The target is macrophage migration inhibitory factor from Xenopus laevis.

Target sequence: PVFTIRTNVCRDSVPDTLLSDLTKQLAKATGKPAEYIAIHIVPDQIMSFGDSTDPCAVCSLCSIGKIGGPQNKSYTKLLCDILTKQLNIPANRVYINYYDLNAANVGWNGSTFA

Starting nanobody (VHH), numbered sequentially along the chain: QVQLVESGGALVQPGGSLRLSCAASGFTSRPYAMRWYRQAPGKEREWVAGIILSNDRTYYEDSVEGRFTISRDDARNTVYLQMNSLKPEDTAVYYCAALARRSLTSWSLYWGQGTQVTVSS

Modelled complex:
């Protein structure tokens, strides 16, 4: 799985522990091994949400399976809580887009997962 | 010039209490959030507690929840960290930080200089 955060919060405001915390929590929530989880944090972006430049984030979670209505609600609660606690971005200023990928469309280690 | 000044760090016995203060000045607009961090010798700086200033919602790292309380005094532009039931593991330099607007489109974290807390018998 790949989780990406794009935010207008500055790089210096991103806690050193955020990468490992996200990896651990997503491994637990998805059941995927931590070694296959990639986290990408993109700070310092010019962004607005609802015509406001207050702290906000646009995120995506891409995974081969483990994407679905009930699961995504659980992920949203988990991820929004982390973003509020560690980046001070309110849950109502976060979008998370979920993508269920076909194994044939994910490359790793010189091949695909198909 | 933006300035955050911590005070209140001391040597205390295990089980004791301390109250840290962080005085803020020089901000052109009120910070969005205030945070406390700590850094023990040889370790990475870690987040401890935070408060969002628009609604006073508070957040704590798991190991301090129930023992530490972040609060603020808006009239004095000061944020506090009340630390109770202190343990040797709480020994660290404690830093105050403010998440504040740097420009119309960007937000930065501004840091204080730190105050030393030592928990030792």

All structures and binding outcomes here are computer predictions, not measurements.

## Variant 1: Y59S

Y59S, in the binder's CDR2, is predicted to impair binding slightly. Neither the starting design nor this variant can be placed reliably on the target, so no contact explains the difference. The starting design remains the template.

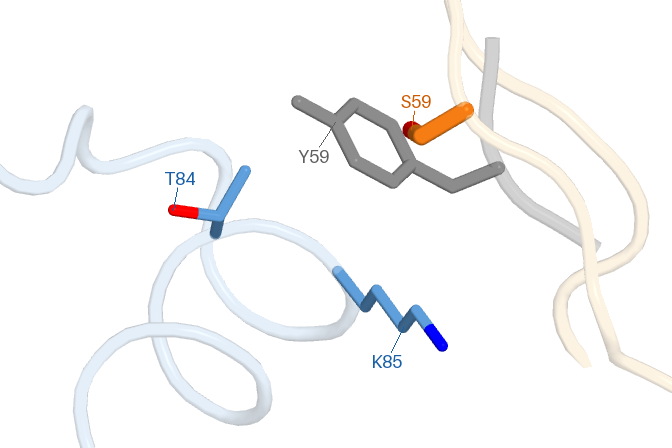
Y59S, with the old side chain in gray, the new one in orange and target residues T84 and K85 in blue. These views use one predicted model apiece and draw its polar contacts as dashes; the text goes by what most predictions agree on, which may be fewer bonds.

## Variant 2: L99F

The CDR3 swap L99F is predicted to improve binding, and this variant becomes the template. Where the leucine version had no dependable placement, F99 rests against target V9, P55 and N88. The broad aromatic ring probably spans these three separate stretches of loop better than leucine can.

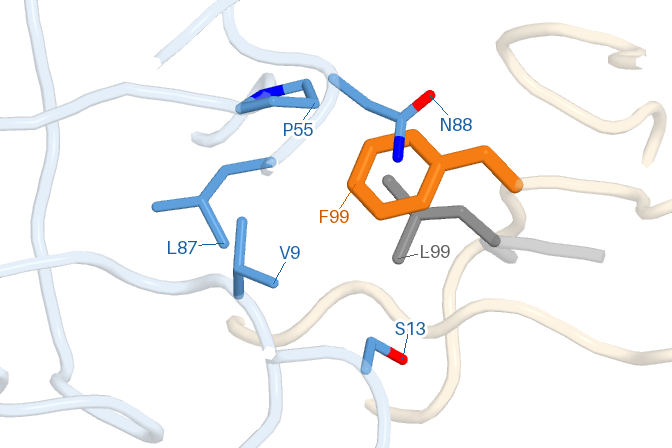
L99F with target residues V9, S13, P55, L87 and N88.

## Variant 3: L109N

L109N leaves predicted binding about the same and is not kept. Either residue at this CDR3 position touches target S13 and hydrogen-bonds to it through the binder's backbone, which may explain the tolerance. Shifts elsewhere may offset one another: binder R101 gains a salt bridge to target D54, while binder Y32 loses its packing against target D54 and P55.

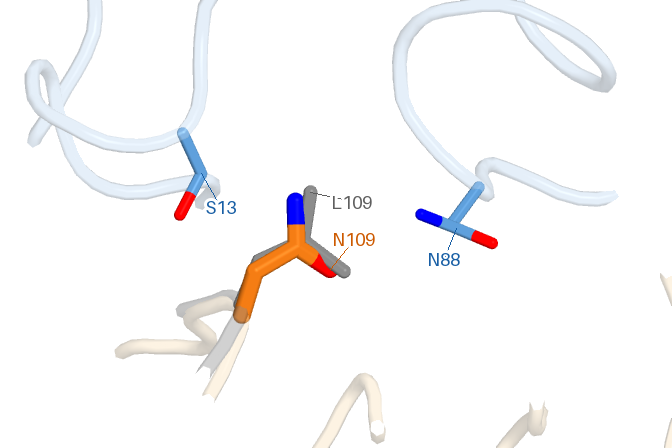
L109N with target residues S13 and N88.

## Variant 4: S108Y

S108Y is predicted to destabilize the complex, so serine stays. In the template, this CDR3 residue lies against target C10 and hydrogen-bonds to D12 and S13. With tyrosine, the binder's placement becomes uncertain, suggesting that the ring is too bulky to sit so near the target loop.

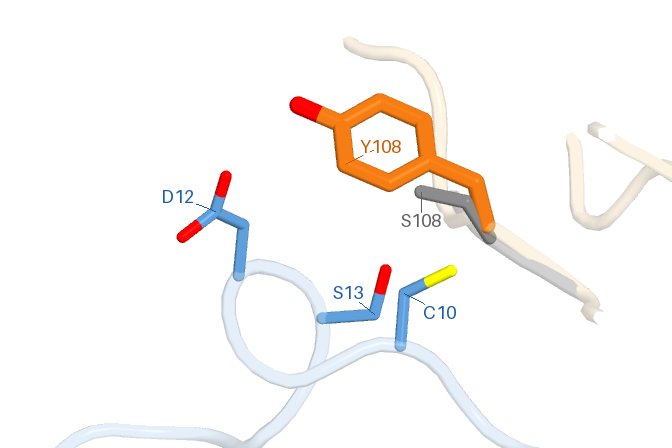
S108Y with target residues C10, D12 and S13.

## Variant 5: R102M

R102M, also in CDR3, is predicted to diminish binding and is set aside. The arginine contacts target C10 and forms a salt bridge with D12, whereas the variant has no well-defined bound arrangement. Methionine keeps much of the length, but its nonpolar tip may be a poor neighbour for the aspartate.

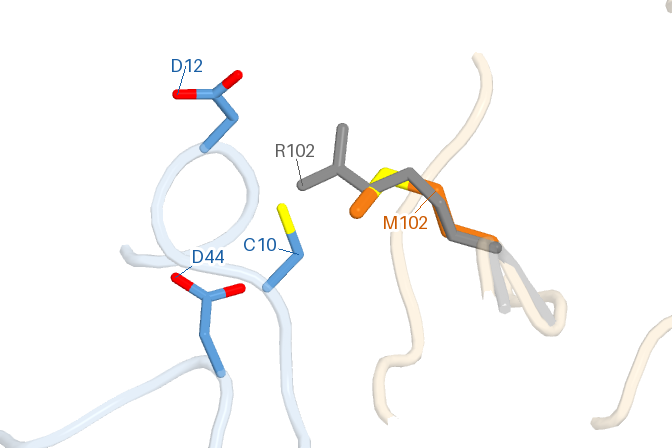
R102M with target residues C10, D12 and D44.

## Variant 6: F99T

The swap F99T is predicted to impair binding, and the template keeps phenylalanine. Without the ring against target V9, P55 and N88, the binder no longer docks convincingly. Threonine is short and partly polar, and probably cannot cover the same patch.

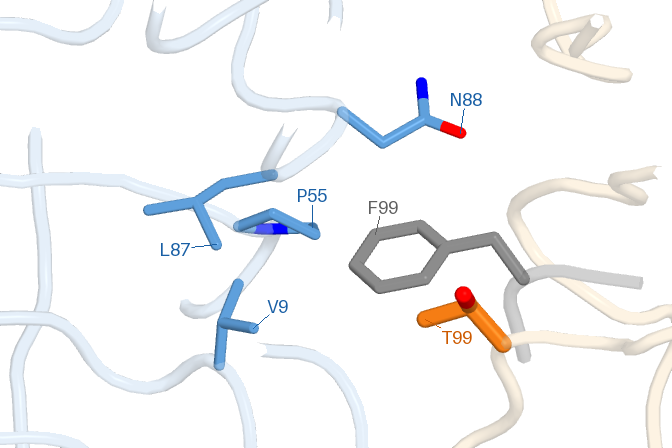
F99T with target residues V9, P55, L87 and N88.

## Variant 7: W107N

W107N is predicted to destabilize the complex severely and is dropped. This CDR3 tryptophan pairs its backbone with those of target N8 and C10, packs against N8, D54 and P55, and hydrogen-bonds to the T53 backbone. The asparagine variant has no reliable placement. Since asparagine could in principle make the same backbone pairing, the missing indole ring is the likely cause.

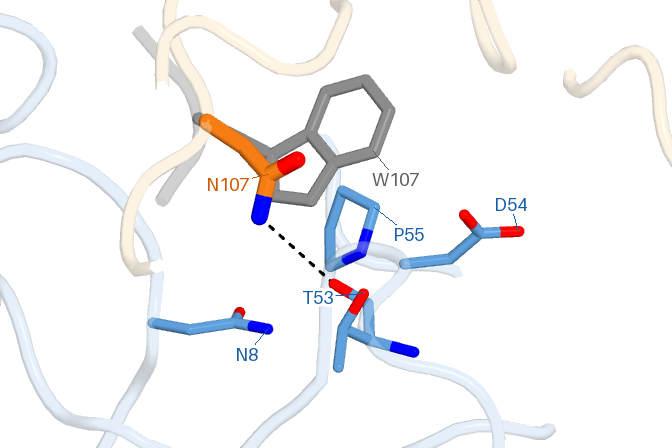
W107N with target residues N8, T53, D54 and P55.

## Variant 8: Y32N

In CDR1, Y32N is predicted to diminish binding, so the template is unchanged. The tyrosine leans on target D54 and P55, the same pair that binder W107 covers. Asparagine leaves the binding mode unresolved, perhaps because it offers too little surface to that loop.

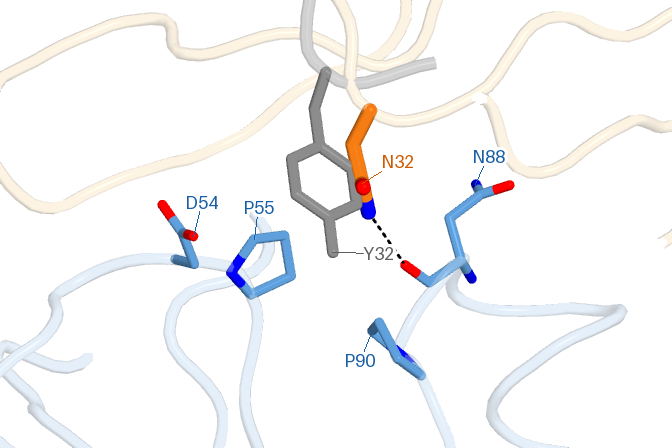
Y32N with target residues D54, P55, N88 and P90.

## Variant 9: R102H

R102H makes little difference to predicted binding, and arginine is retained. Histidine still contacts target C10 but gives up the salt bridge to D12, so that bridge appears dispensable. A polar ring may suit this spot better than methionine does. New contacts with target K85 could also compensate: a salt bridge from binder D62 and a hydrogen bond from the binder's Y60 backbone.

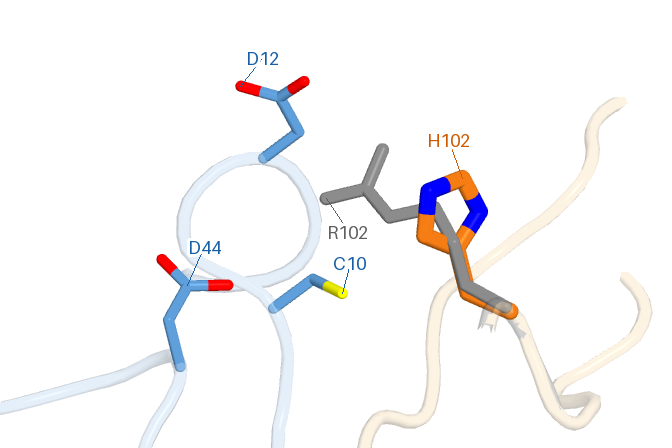
R102H with target residues C10, D12 and D44.

## Variant 10: A33G and S106L

Together, A33G and S106L are predicted to boost binding greatly, and both enter the template. Position 33, in CDR1, has no consistent target contact before or after. In CDR3, S106 only grazes target N8 and C10, while L106 settles against both and reaches D44.

Binder R101 also gains a salt bridge to target D54, and the binder's L104 backbone bonds to target T53, although binder T105 leaves target I46. Fuller packing by leucine is a plausible explanation, but glycine could alter how the loops sit, and the two effects are not separated.

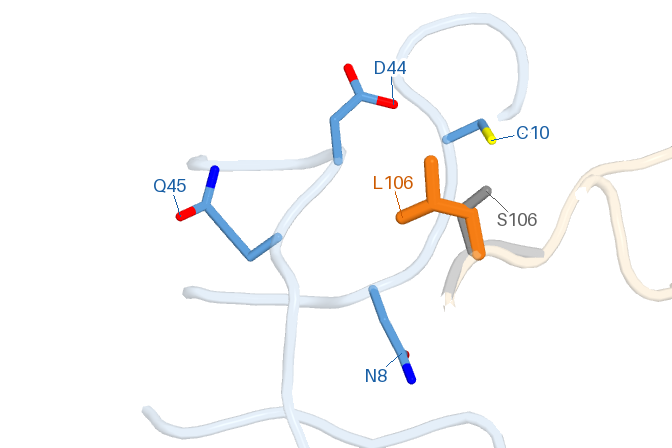
S106L with target residues N8, C10, D44 and Q45.

## Variant 11: Y32S

Y32S is predicted to impair binding and is not carried forward. The tyrosine in this template covers target D54, P55 and P90. Serine keeps only P55 and adds a hydrogen bond to target N88. Binder R35 loses its packing on that asparagine, and binder S108 loses its bond to target D12. The new contacts, including binder I52 against target T84 and N88, apparently fall short of replacing these.

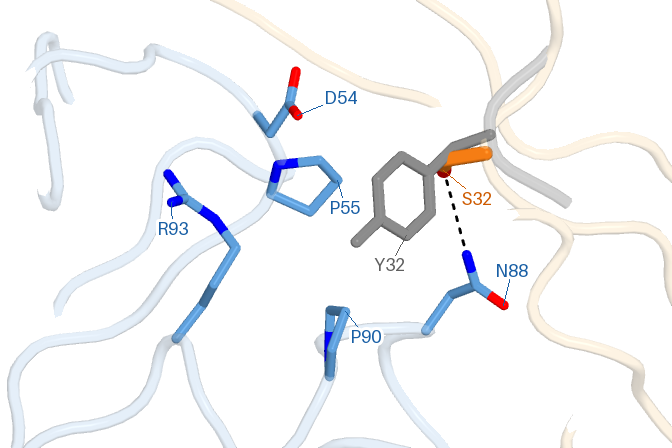
Y32S with target residues D54, P55, N88, P90 and R93.

## Variant 12: L104S

Predicted binding is essentially unchanged by L104S, and leucine stays. This CDR3 position hydrogen-bonds to target T53 through its own backbone, which serine does too. The side chain seems to contribute little to the interface.

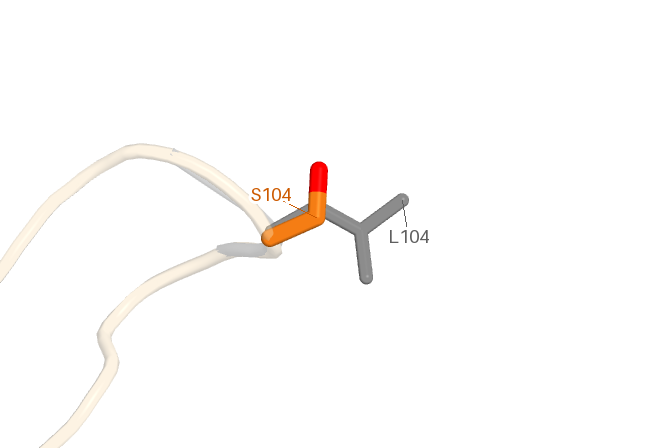
L104S, with no target residue near enough to be drawn.

## Variant 13: F99L

Returning to leucine with F99L is predicted to destabilize the complex, so F99 remains. Leucine holds on to target P55 and N88 but no longer reaches V9. This supports the idea that phenylalanine's advantage lies in bridging all three residues.

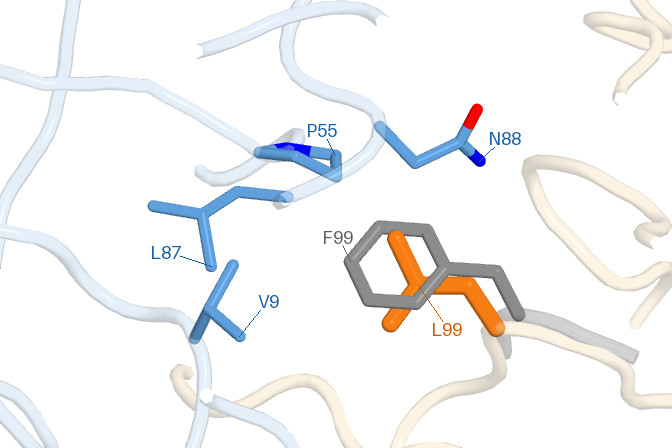
F99L with target residues V9, P55, L87 and N88.

## Variant 14: Y32S and W107Y

Combining Y32S with W107Y is predicted to diminish binding sharply, and neither is kept. S32 again trades packing on target D54 and P90 for a bond to N88. Y107 preserves the backbone pairing and the packing on target D54 and P55, but hydrogen-bonds to D54 instead of the T53 backbone. The loss exceeds that of Y32S alone on this template, suggesting that tyrosine is an incomplete substitute for tryptophan.

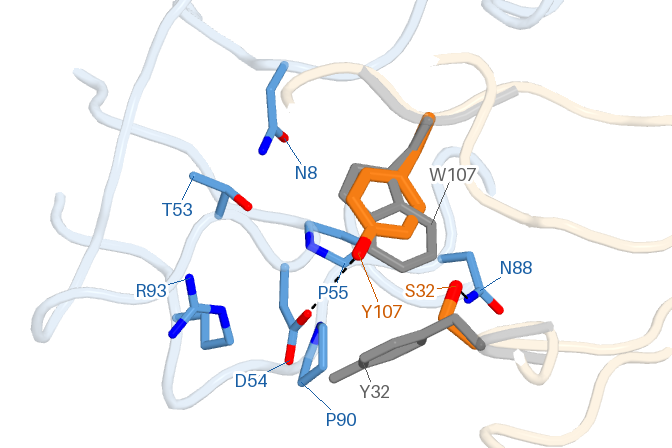
W107Y and Y32S with target residues N8, T53, D54, P55, N88, P90 and R93.

## Variant 15: S108G

S108G is predicted to stabilize the complex and joins the template. Glycine gives up serine's hydrogen bonds to target D12 and S13 and only brushes C10 and S13, so the contacts do not explain the gain. Given the result with tyrosine, one possibility is that a minimal, flexible residue helps neighbouring binder W107 and L109 settle into place.

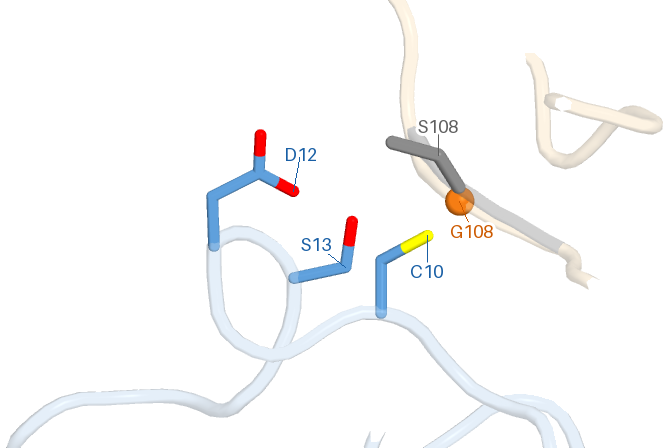
S108G with target residues C10, D12 and S13.

## Variant 16: Y32S

On the G108 template, Y32S is predicted to leave binding about level, and tyrosine is retained. Serine again loses target D54 and P90 and bonds to N88, while binder I52 picks up target T84 and N88. This time binder Y59 also gains contact with target K85, though binder F99 loses target P55. The cost of removing the ring seems to depend on the rest of the binder, for reasons the contacts leave unclear.

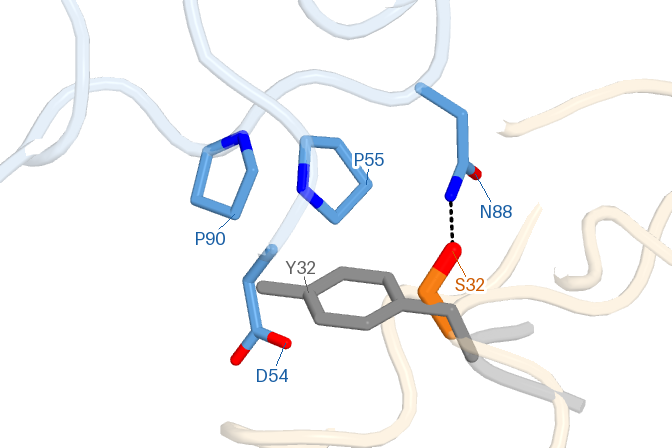
Y32S with target residues D54, P55, N88 and P90.

## Variant 17: Y32S and W107S

The pair Y32S and W107S is predicted to impair binding and is set aside. S107 keeps the backbone pairing with target N8 and C10 but loses T53, D54 and P55, and binder S32 has only its bond to target N88. Because Y32S alone is neutral on this template, the loss points to W107S, at least alongside S32. Backbone pairing apparently cannot make up for the missing rings.

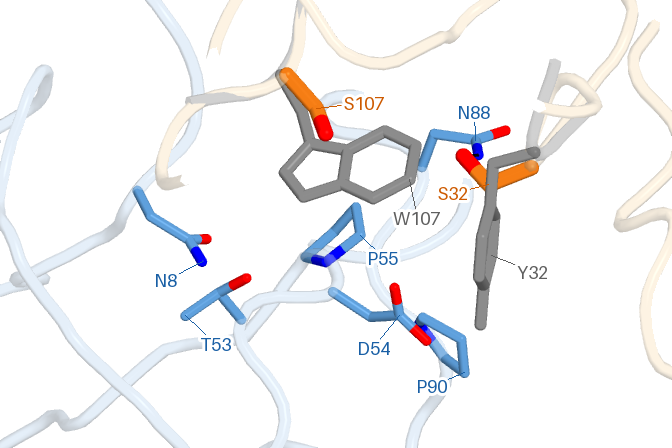
W107S and Y32S with target residues N8, T53, D54, P55, N88 and P90.

## Variant 18: L106N

L106N is predicted to diminish binding, so leucine stays. Asparagine still touches target D44 and adds hydrogen bonds to the backbones of N8 and Q45, but loses the packing on N8 and C10. The bond from binder L104 to target T53 also disappears. Nonpolar bulk probably serves better here, since an amide must shed bound water to form its new bonds.

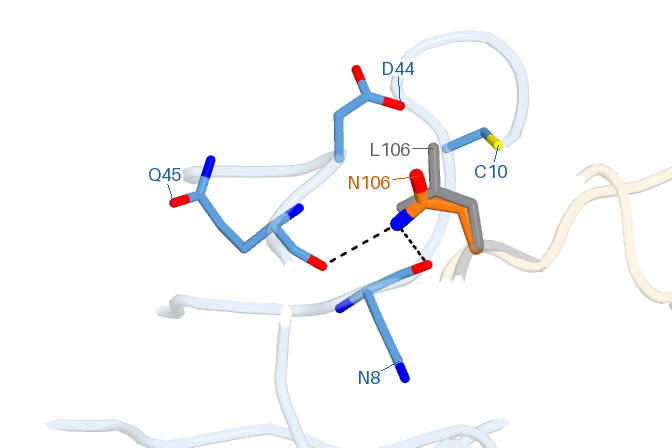
L106N with target residues N8, C10, D44 and Q45.

## Variant 19: F99L and W107S

F99L with W107S is predicted to destabilize the complex, and the template stands. L99 loses target V9, while S107 retains only its backbone pairing with target N8 and C10. Binder Y32 gains a hydrogen bond to target D54 but leaves P90. Both swaps remove aromatic surface, though their shares of the loss cannot be assigned.

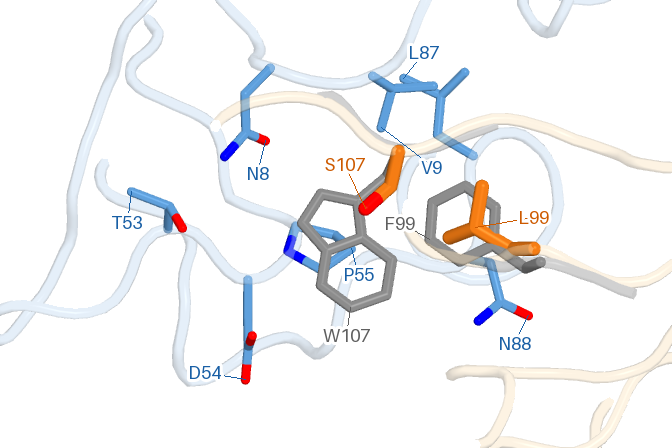
W107S and F99L with target residues N8, V9, T53, D54, P55, L87 and N88.

## The resulting design

The best design is variant 15, which carries A33G, L99F, S106L and S108G. It is predicted to bind far better than the start, with moderate confidence in the modelled interface.

Final sequence: QVQLVESGGALVQPGGSLRLSCAASGFTSRPYGMRWYRQAPGKEREWVAGIILSNDRTYYEDSVEGRFTISRDDARNTVYLQMNSLKPEDTAVYYCAAFARRSLTLWGLYWGQGTQVTVSS

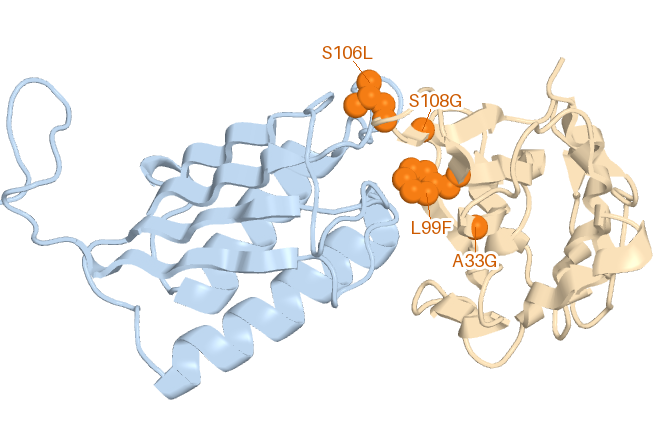
The final complex, with the target in pale blue, the binder in pale orange and side chains that differ from the start as orange spheres.

## What this target wants from a binder

The predictions favor a CDR3 that pairs its backbone with target N8 and C10 and packs large side chains against the surrounding loops. Tryptophan is preferred at binder position 107, where it covers target D54 and P55 and bonds to the T53 backbone. Binder position 99 favors phenylalanine, linking target V9, P55 and N88. Leucine suits binder position 106, against target N8, C10 and D44, and glycine does best at binder position 108.

Around this core, binder position 102 accepts arginine or histidine beside target C10. Tyrosine is the safer choice at binder position 32, although serine is tolerated with G108. Binder R101 pairs with target D54, and binder R35, W47, Y59 and D62 meet the target's T84 to N88 stretch, though the value of these contacts is largely untested. Binder positions 104 and 109 hydrogen-bond through their backbones and each tolerate the polar swap tried.

The predictions argue against smaller side chains at binder positions 99 and 107, a bulky ring at 108, methionine at 102, and asparagine at 32 or 106. At this site, giving up packing for extra hydrogen bonds brings no predicted gain.